The target is a 4Fe-4S ferredoxin: MSEENEEEDLTRRRLLKLAERQKIKLPRGKVIIIKDRCKGCGFCIEFCPQGVLVQSEEFNALGYHPPKLVEEPPFKVCINCSFCTSICPEFAIFSIPLEEEEEKEYG

The starting binder is a nanobody, numbered sequentially along its chain: QVQLVETGGGLVQPGGSLRLSCTASGFTSSYSTENWVRQAPGKGLEWLSSIIVIINLILYADSVKGRFTISRDNAKNTLYLQMNSLQPDDTAVYFCAKLDRYSYYYAEIYWGQGTQVTVSS

In silico complex, binder last:
């Protein structure tokens, strides 16, 4: 029982390390943020399925903190799902596909 | 306690079908991404499919598009992979993986233990 639990935990750690070394290929995207449209509601941050949008520290012209993209490859990456676009009441954020050459630079 | 348990693997002839299940317990979020990934003998990990439950968005790798179907039973908190037209190249250990967002700024990927699928005459 104890040895099986340790073996299972080691297996999971190996899978995570393998995924990182193999750069497992999820479909990739990036976001375009029209910062001065943002009114700081936080919906895109709270509901991003990948958890890759956070509140930035900057102020836009309206006095709000717009979002920014923060990724932790290989799994916490933008996958161009466009949910942020759909949920933003101000139309301040858009996702677009990331080109393969851009993926290498980003990641 | 957070757990993912895959079932449904086995031996099947080429052209056959299997349905894999992944039952989750201890998870609280339903707006995170859920995935199927496989590892063929002597090879690395291959992403197959994802579902984003909150927006009902489904993604497939080109290698399985048209043959595999991801789905979910929200009441049972169970993720499925229906695999049709199986070929020997589909032989692998199949894993479910869930990106679980347990706070505003933190998410963690969890893996099941895997289920073996063997496609052989």
């Amino acid at each position: 029982m104890s040895e099986e639990n340790e073996e299972e935990d080691l297996t999971r750690r190996r899978l995570l390390k393998l995924a990182e070394r193999q750069k497992i290929k999820l479909p990739r995207g990036k976001v375009i943020i029209i910062k001065d449209r943002c009114k700081g509601c936080g919906f895109c941050i709270e509901f991003c399925p990948q958890g890759v949008l956070v509140q930035s520290e900057e102020f836009n012209a309206l006095g709000y903190h717009p979002p920014k993209l923060v990724e932790e490859p290989p799994f916490k990456v933008c996958i161009n799902c466009s949910f942020c676009t759909s949920i933003c009441p101000e139309f301040a954020i858009f996702s677009i596909p990331l080109e393969e050459e851009e993926e290498k630079e980003y990641g | 306690q957070v757990q993912l348990v895959e079932t449904g693997g086995g031996l099947v002839q080429p052209g056959g079908s299997l349905r894999l299940s992944c039952t989750a317990s201890g998870f609280t979020s339903s707006y995170s991404t859920e995935n199927w990934v496989r590892q063929a003998p002597g090879k690395g990990l291959e992403w197959l499919s994802s579902i984003i439950v909150i927006i009902n968005l489904i993604l497939y790798a080109d290698s399985v598009k048209g043959r595999f179907t991801i789905s979910r039973d929200n009441a049972k908190n169970t993720l499925y992979l229906q695999m049709n037209s199986l070929q020997p190249d589909d032989t692998a250990v199949y894993f479910c993986a869930k990106l679980d967002r347990y706070s505003y700024y933190y998410a963690e990927i969890y893996w099941g233990q895997g289920t073996q699928v063997t496609v052989s005459s």

Every structure and outcome here is a computer prediction, and nothing has been measured in a lab.

## Step 1: R101H

In the binder's CDR3 loop, R101 hydrogen-bonds to the backbone of target E46 and C48 and rests against G51. Does R101H strengthen binding over the starting design, our first baseline?

No, predicted binding weakens. The variant has no reliable placement on the target, perhaps because histidine lacks arginine's reach and dependable positive charge.

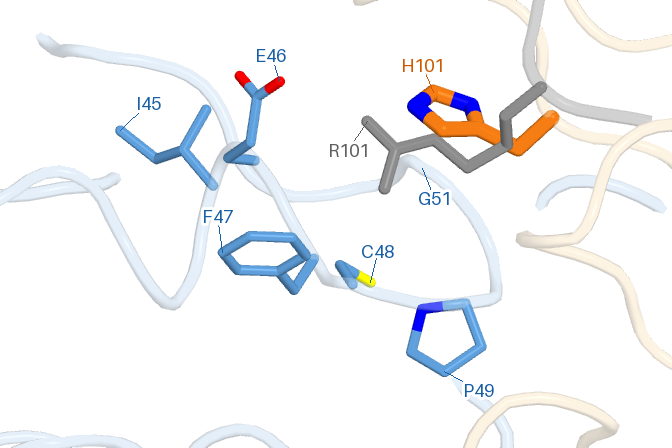
R101H near target E46, C48 and G51, with the old side chain gray, the new one orange and target residues blue. Here and below, any dashes link polar atoms that lie close in one sampled model; the text counts only contacts that most of the models share.

## Step 2: Y31R+T33L+L59Y+R101F

Besides R101, this replaces T33, which hydrogen-bonds to target Q50, and Y31 and L59, which only graze the target. Good idea or bad?

Bad idea: predicted binding drops, and no clear arrangement emerges. Leucine and phenylalanine cannot supply the old side-chain hydrogen bonds, which may explain it.

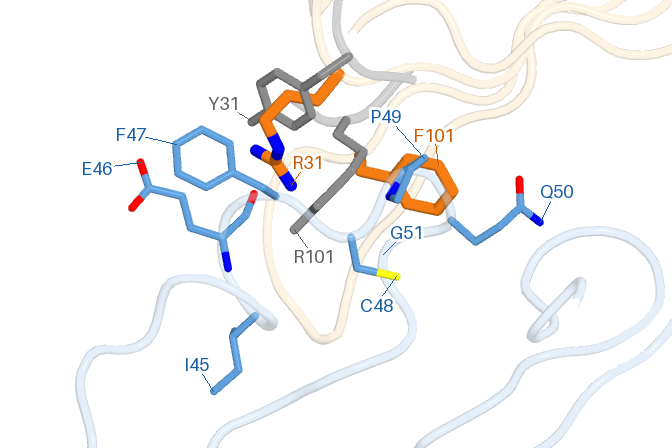
R101F+Y31R, laid onto the baseline pose near target E46, C48 and P49.

## Step 3: R101Y

Tyrosine, unlike phenylalanine, can donate a hydrogen bond, as R101 does to the target backbone. Would we expect R101Y to bind less well than the baseline?

Yes, weaker binding is expected, with the docking uncertain. A rigid ring seems a poor substitute for arginine's flexible chain and charged tip.

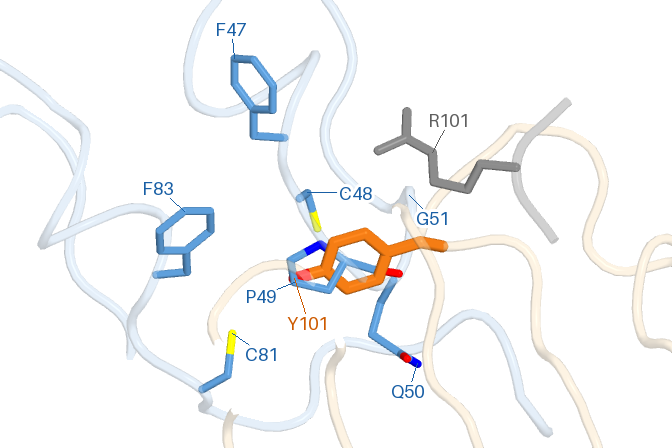
R101Y, laid onto the baseline pose near target C48, P49 and G51.

## Step 4: S50D+I52L+L99F+R101E

Binder S50 has no lasting contact, I52 meets target P49, I79 and C81, and L99 meets target Q50 and K76. Does mutating them along with R101 gain or lose affinity?

It loses predicted affinity, and the binding geometry is unresolved. Two new acids may be unwelcome on an already acidic target.

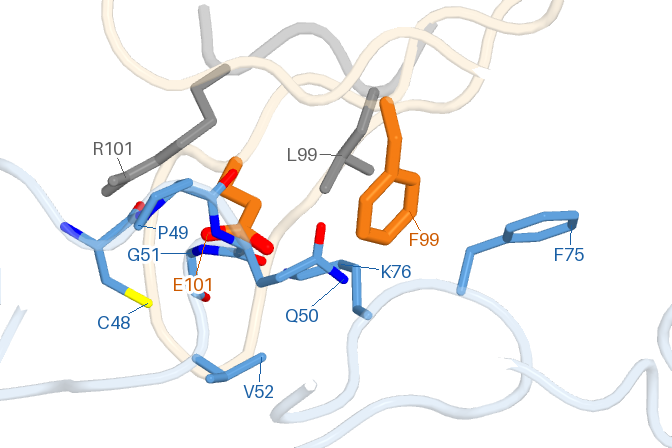
R101E+L99F, laid onto the baseline pose near target C48, Q50 and K76.

## Step 5: S32R+L59I+L99Y+I109V

Binder S32 and L59 skim the surface, while L99 lies against target Q50 and K76, and I109 against target F75. Do these four mutations tighten binding?

No, modelled binding weakens. Without a trustworthy structure, the contacts cannot say why.

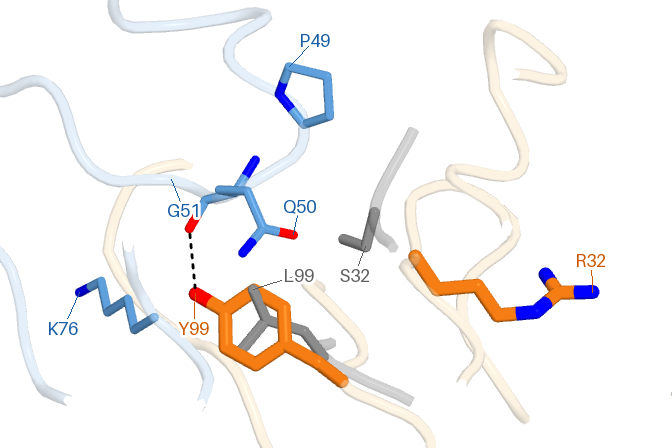
L99Y+S32R near target P49, Q50 and K76.

## Step 6: I109Y

The binder's I109 leans on target F75. Is a tyrosine there good or bad for binding?

Good: predicted affinity rises, and I109Y joins the baseline. Y109 keeps the F75 contact, reaches target K76 and hydrogen-bonds to Q50, so both ring and hydroxyl probably help. Elsewhere, binder T33 gains a backbone hydrogen bond with target P49, though R101 loses its bond to target C48.

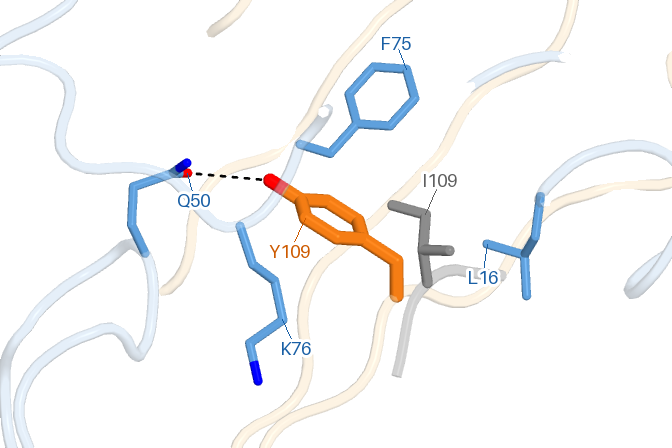
I109Y near target Q50, F75 and K76.

## Step 7: I54Y+L99N+A107S+Y109T

Binder I54 touches target F83, while L99, A107 and Y109 all engage target K76. Should we anticipate weaker binding from this set?

Yes, far weaker binding is anticipated, with no dependable placement. Giving up both leucine and tyrosine plausibly strips the packing around K76.

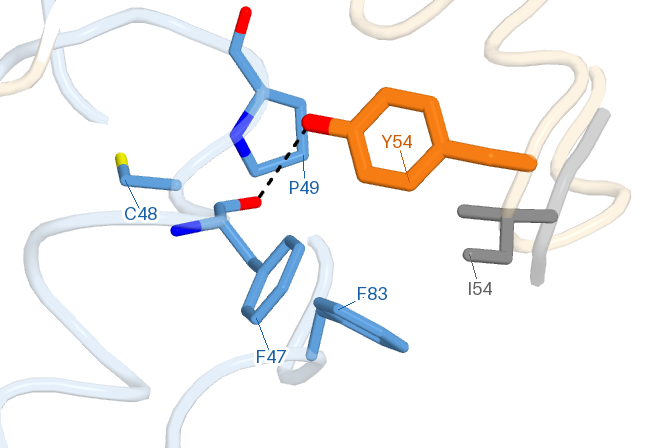
I54Y near target F47, P49 and F83.

## Step 8: T33I+I52L+I55F+A107D

Binder T33 hydrogen-bonds to target P49 and Q50, and A107's backbone to target K76. The two isoleucines cover target P49, C81 and F83. Does affinity go up or down?

Sharply down, in a prediction that leaves the complex ill defined. Losing T33's hydroxyl or crowding the hydrophobic patch could be responsible.

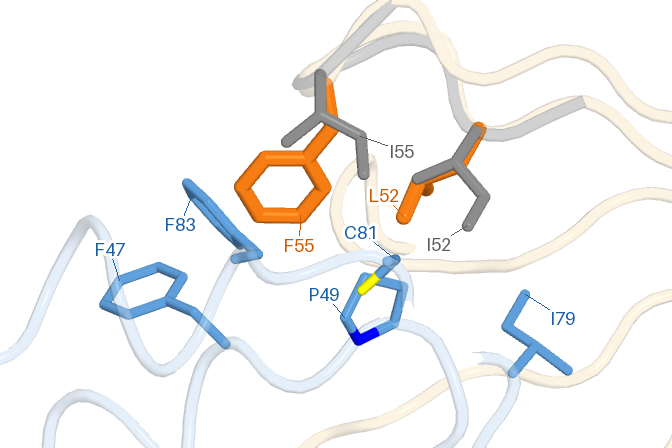
I55F+I52L, laid onto the baseline pose near target P49, C81 and F83.

## Step 9: S32I+I54L+I55V+L99F

Binder S32 brushes target P49, I54 and I55 share target F83, and L99 meets target Q50 and K76. Do these hydrophobic replacements bring stronger binding?

No, computed binding is much weaker and the orientation unclear. Side-chain shape may matter as much as greasiness here.

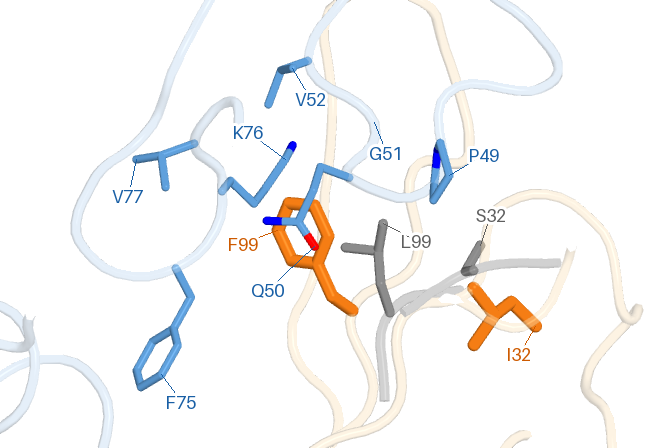
L99F+S32I, laid onto the baseline pose near target P49, Q50 and K76.

## Step 10: N56G+Y104P+A107S+Y109P

Binder N56 has no regular partner, Y104 touches target I45, A107 bonds to target K76, and Y109 engages target Q50, F75 and K76. Is replacing all four a good move?

It is: predicted affinity rises, and all four enter the baseline. The binder repositions, with S107 hydrogen-bonding to target E72 and P109 resting on target F75, while G56 and P104 make no persistent contact. Binder Y102 also gains a bond to target E46's backbone. The prolines may stiffen CDR3 usefully, but no single mutation can take the credit.

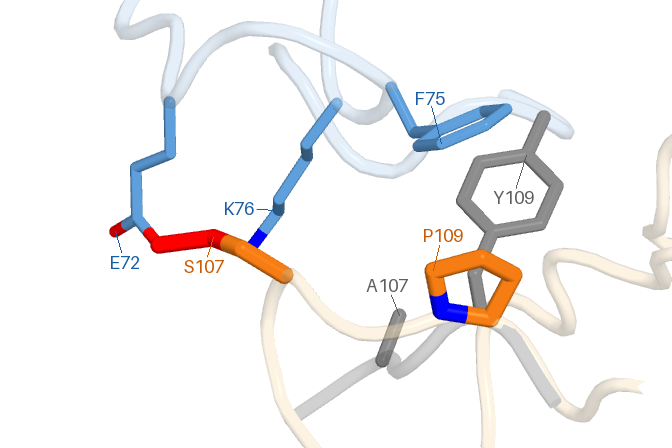
A107S+Y109P near target E72, F75 and K76, with the old binder laid onto the new pose.

## Step 11: P109T

Binder P109 now sits against target F75. Would we expect P109T to weaken binding?

Yes, and the predicted loss is large. T109 still touches F75, but the binder shifts, gaining hydrogen bonds to target P49 and K76 while losing contacts with I24, I79 and the E46 backbone. In this background, proline may hold the loop in a favorable shape.

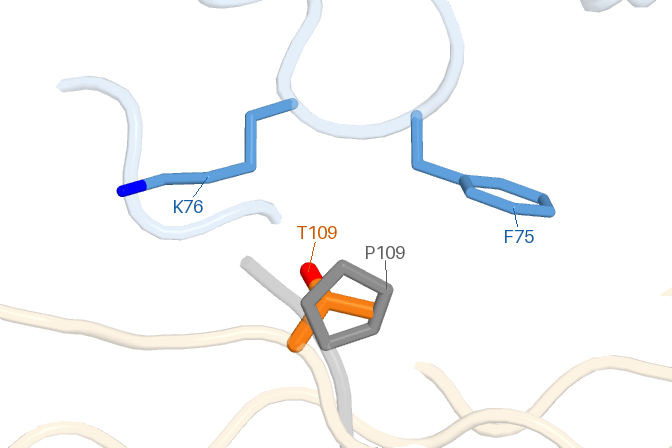
P109T near target F75 and K76, with the old binder laid onto the new pose.

## Step 12: Y102E

Binder Y102 hydrogen-bonds to both the backbone and side chain of target E46. Does Y102E gain or lose affinity?

It loses affinity in the prediction. E102 finds no stable partner, and binder S107 loses its packing against target E72. Repulsion between the new glutamate and E46 is a likely cause.

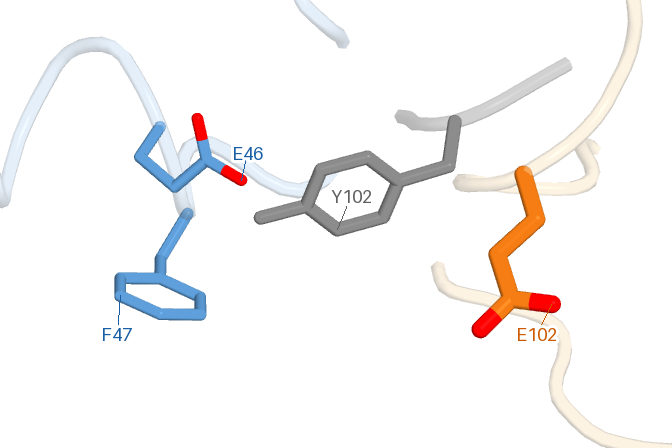
Y102E near target E46 and F47.

## Step 13: I54Y+L99N+Y102P+P109H

The outgoing residues contact target F83, the Q50 and K76 pair, E46 and F75, respectively. Does this combination improve binding?

No, predicted binding falls steeply, and no convincing complex forms. Moving a proline from 109 to 102 could distort CDR3, though the other mutations may contribute.

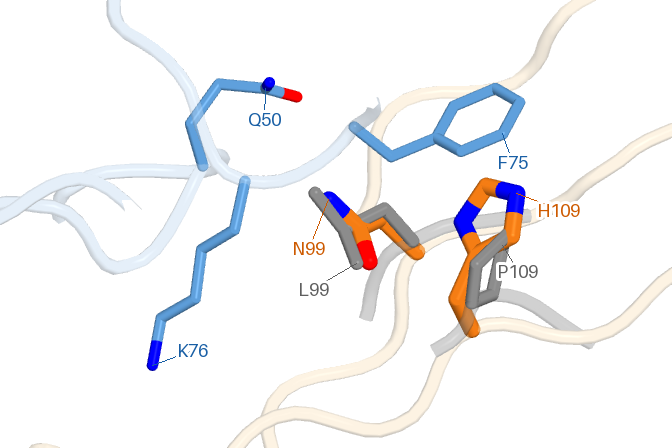
L99N+P109H, laid onto the baseline pose near target Q50, F75 and K76.

## Step 14: Y31W+T33Y+Y102N+P109R

Binder Y31 now nestles against target F47 and F83, while the other three engage target Q50, E46 and F75. Good idea or bad?

Bad: modelled binding drops a long way, and the fit becomes uncertain. Three larger side chains may be more than the interface can accommodate.

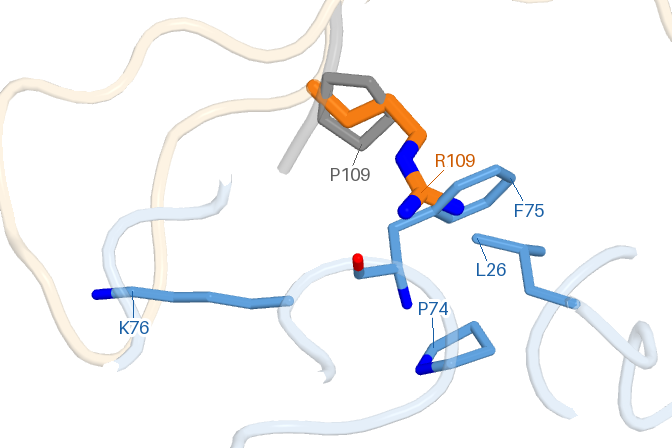
P109R, laid onto the baseline pose near target L26, F75 and K76.

## Step 15: Y31E

This time only Y31, the binder's ring against target F47 and F83, changes. Should glutamate bind less well?

Yes, weaker binding is predicted. E31 merely grazes target E46, F47 and P49. Binder R101 picks up contacts with target F47 and C48, but I54 leaves target F83 and Y102 loses its bond to the E46 backbone. The target's aromatic patch probably prefers a ring to a charge.

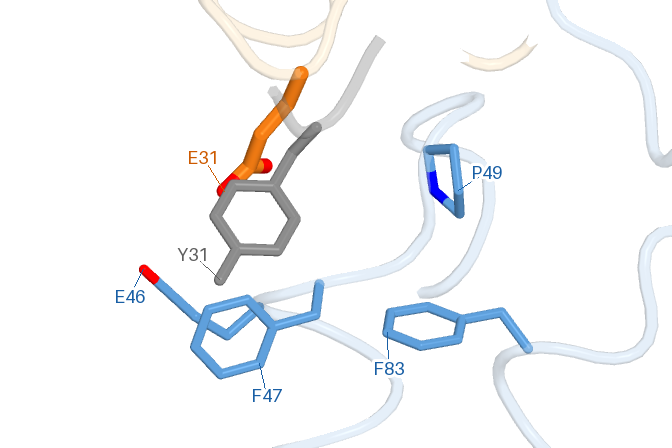
Y31E near target E46, F47, P49 and F83.

## Step 16: N35S+L57M+I58L+P109T

Binder N35 and I58 have no consistent contact, L57 touches target C81, and P109 touches target F75. Is affinity gained or lost?

Predicted affinity is gained, and all four mutations join the baseline. The binder shifts so that S35 and T109 both meet target F75. M57 keeps the C81 contact, and L58 stays unengaged. Since P109T alone is strongly unfavorable, its companions apparently compensate, perhaps because the smaller S35 makes room for F75.

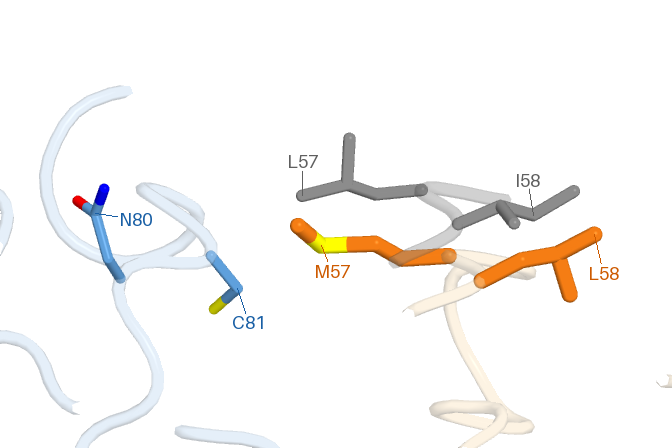
L57M+I58L near target N80 and C81.

## Step 17: T33E+S35N+I54S+Y105H

Binder T33 bonds to target Q50, while S35, I54 and Y105 touch target F75, P49 and V54, respectively. Does this more polar set bind more tightly?

No, expected binding is far weaker, and the binder cannot be placed with confidence. Lost hydrophobic contact and a disrupted Q50 bond are both plausible causes.

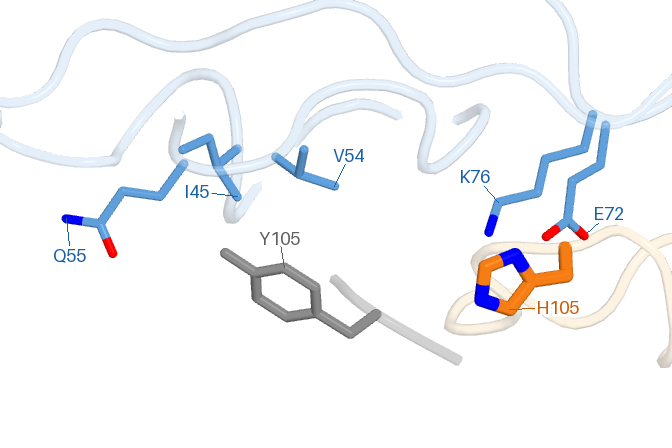
Y105H, laid onto the baseline pose near target I45, V54 and Q55.

## Step 18: Y31L+I52Y+M57T+R101F

Binder Y31, I52 and M57 together cover target F47, P49, I79 and C81, and R101 bonds to target E46's backbone. A good trade or a bad one?

A bad one: computed binding plunges, leaving no reliable structure. That fits the earlier R101 replacements, although this step does not isolate it.

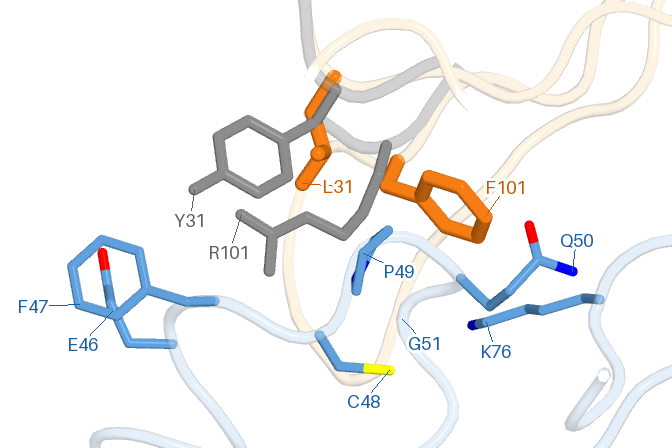
R101F+Y31L, laid onto the baseline pose near target E46, F47 and P49.

## Step 19: Y31M+T33I+P104Y+Y105F

Binder Y31 and T33 engage target F47, P49 and Q50, P104 now touches target I45 and E46, and Y105 meets target V54. Would we anticipate weaker binding?

Yes, much weaker binding is predicted, with the arrangement in doubt. Isoleucine cannot make T33's side-chain hydrogen bond, which is one possible explanation.

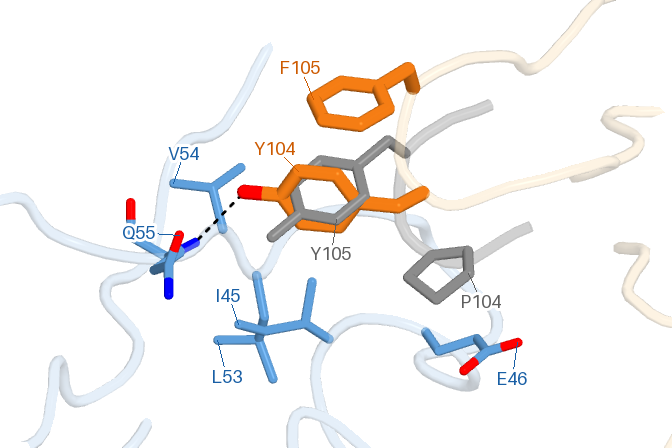
P104Y+Y105F near target I45, E46 and V54.

## What this target wants

The best design comes from step 16. It carries N35S+N56G+L57M+I58L+Y104P+A107S+I109T relative to the start and is predicted to bind far better, though its modelled interface is only moderately certain.

Its sequence is: QVQLVETGGGLVQPGGSLRLSCTASGFTSSYSTESWVRQAPGKGLEWLSSIIVIIGMLLYADSVKGRFTISRDNAKNTLYLQMNSLQPDDTAVYFCAKLDRYSPYYSETYWGQGTQVTVSS

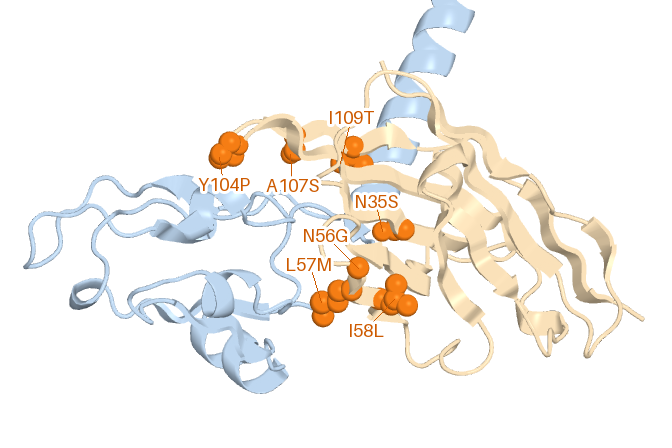
The final complex, with the target pale blue, the binder pale orange and side chains that differ from the start as orange spheres.

The predictions favor hydrophobic coverage of two target regions. Binder Y31, I52, I54, I55, M57 and L59 cover target F47, P49, I79, C81 and F83. Binder S35, V37, A97, L99, T109 and W111 surround target F75, while framework L45 and W47 extend the contact to target I24, L26 and P27. Position 109 depends on context: tyrosine, proline and threonine each appear in an improved design, so it is best chosen together with its neighbors.

For polar contacts, the predictions favor arginine at 101, reaching the target's E46 backbone, and probably a small hydroxyl-bearing residue at 33 for target Q50, although T33 is never mutated alone. They disfavor rings at 101 and glutamate at 31 or 102, near target E46 and F47. Every set that replaces L99 also fares worse, which tentatively argues for keeping leucine there.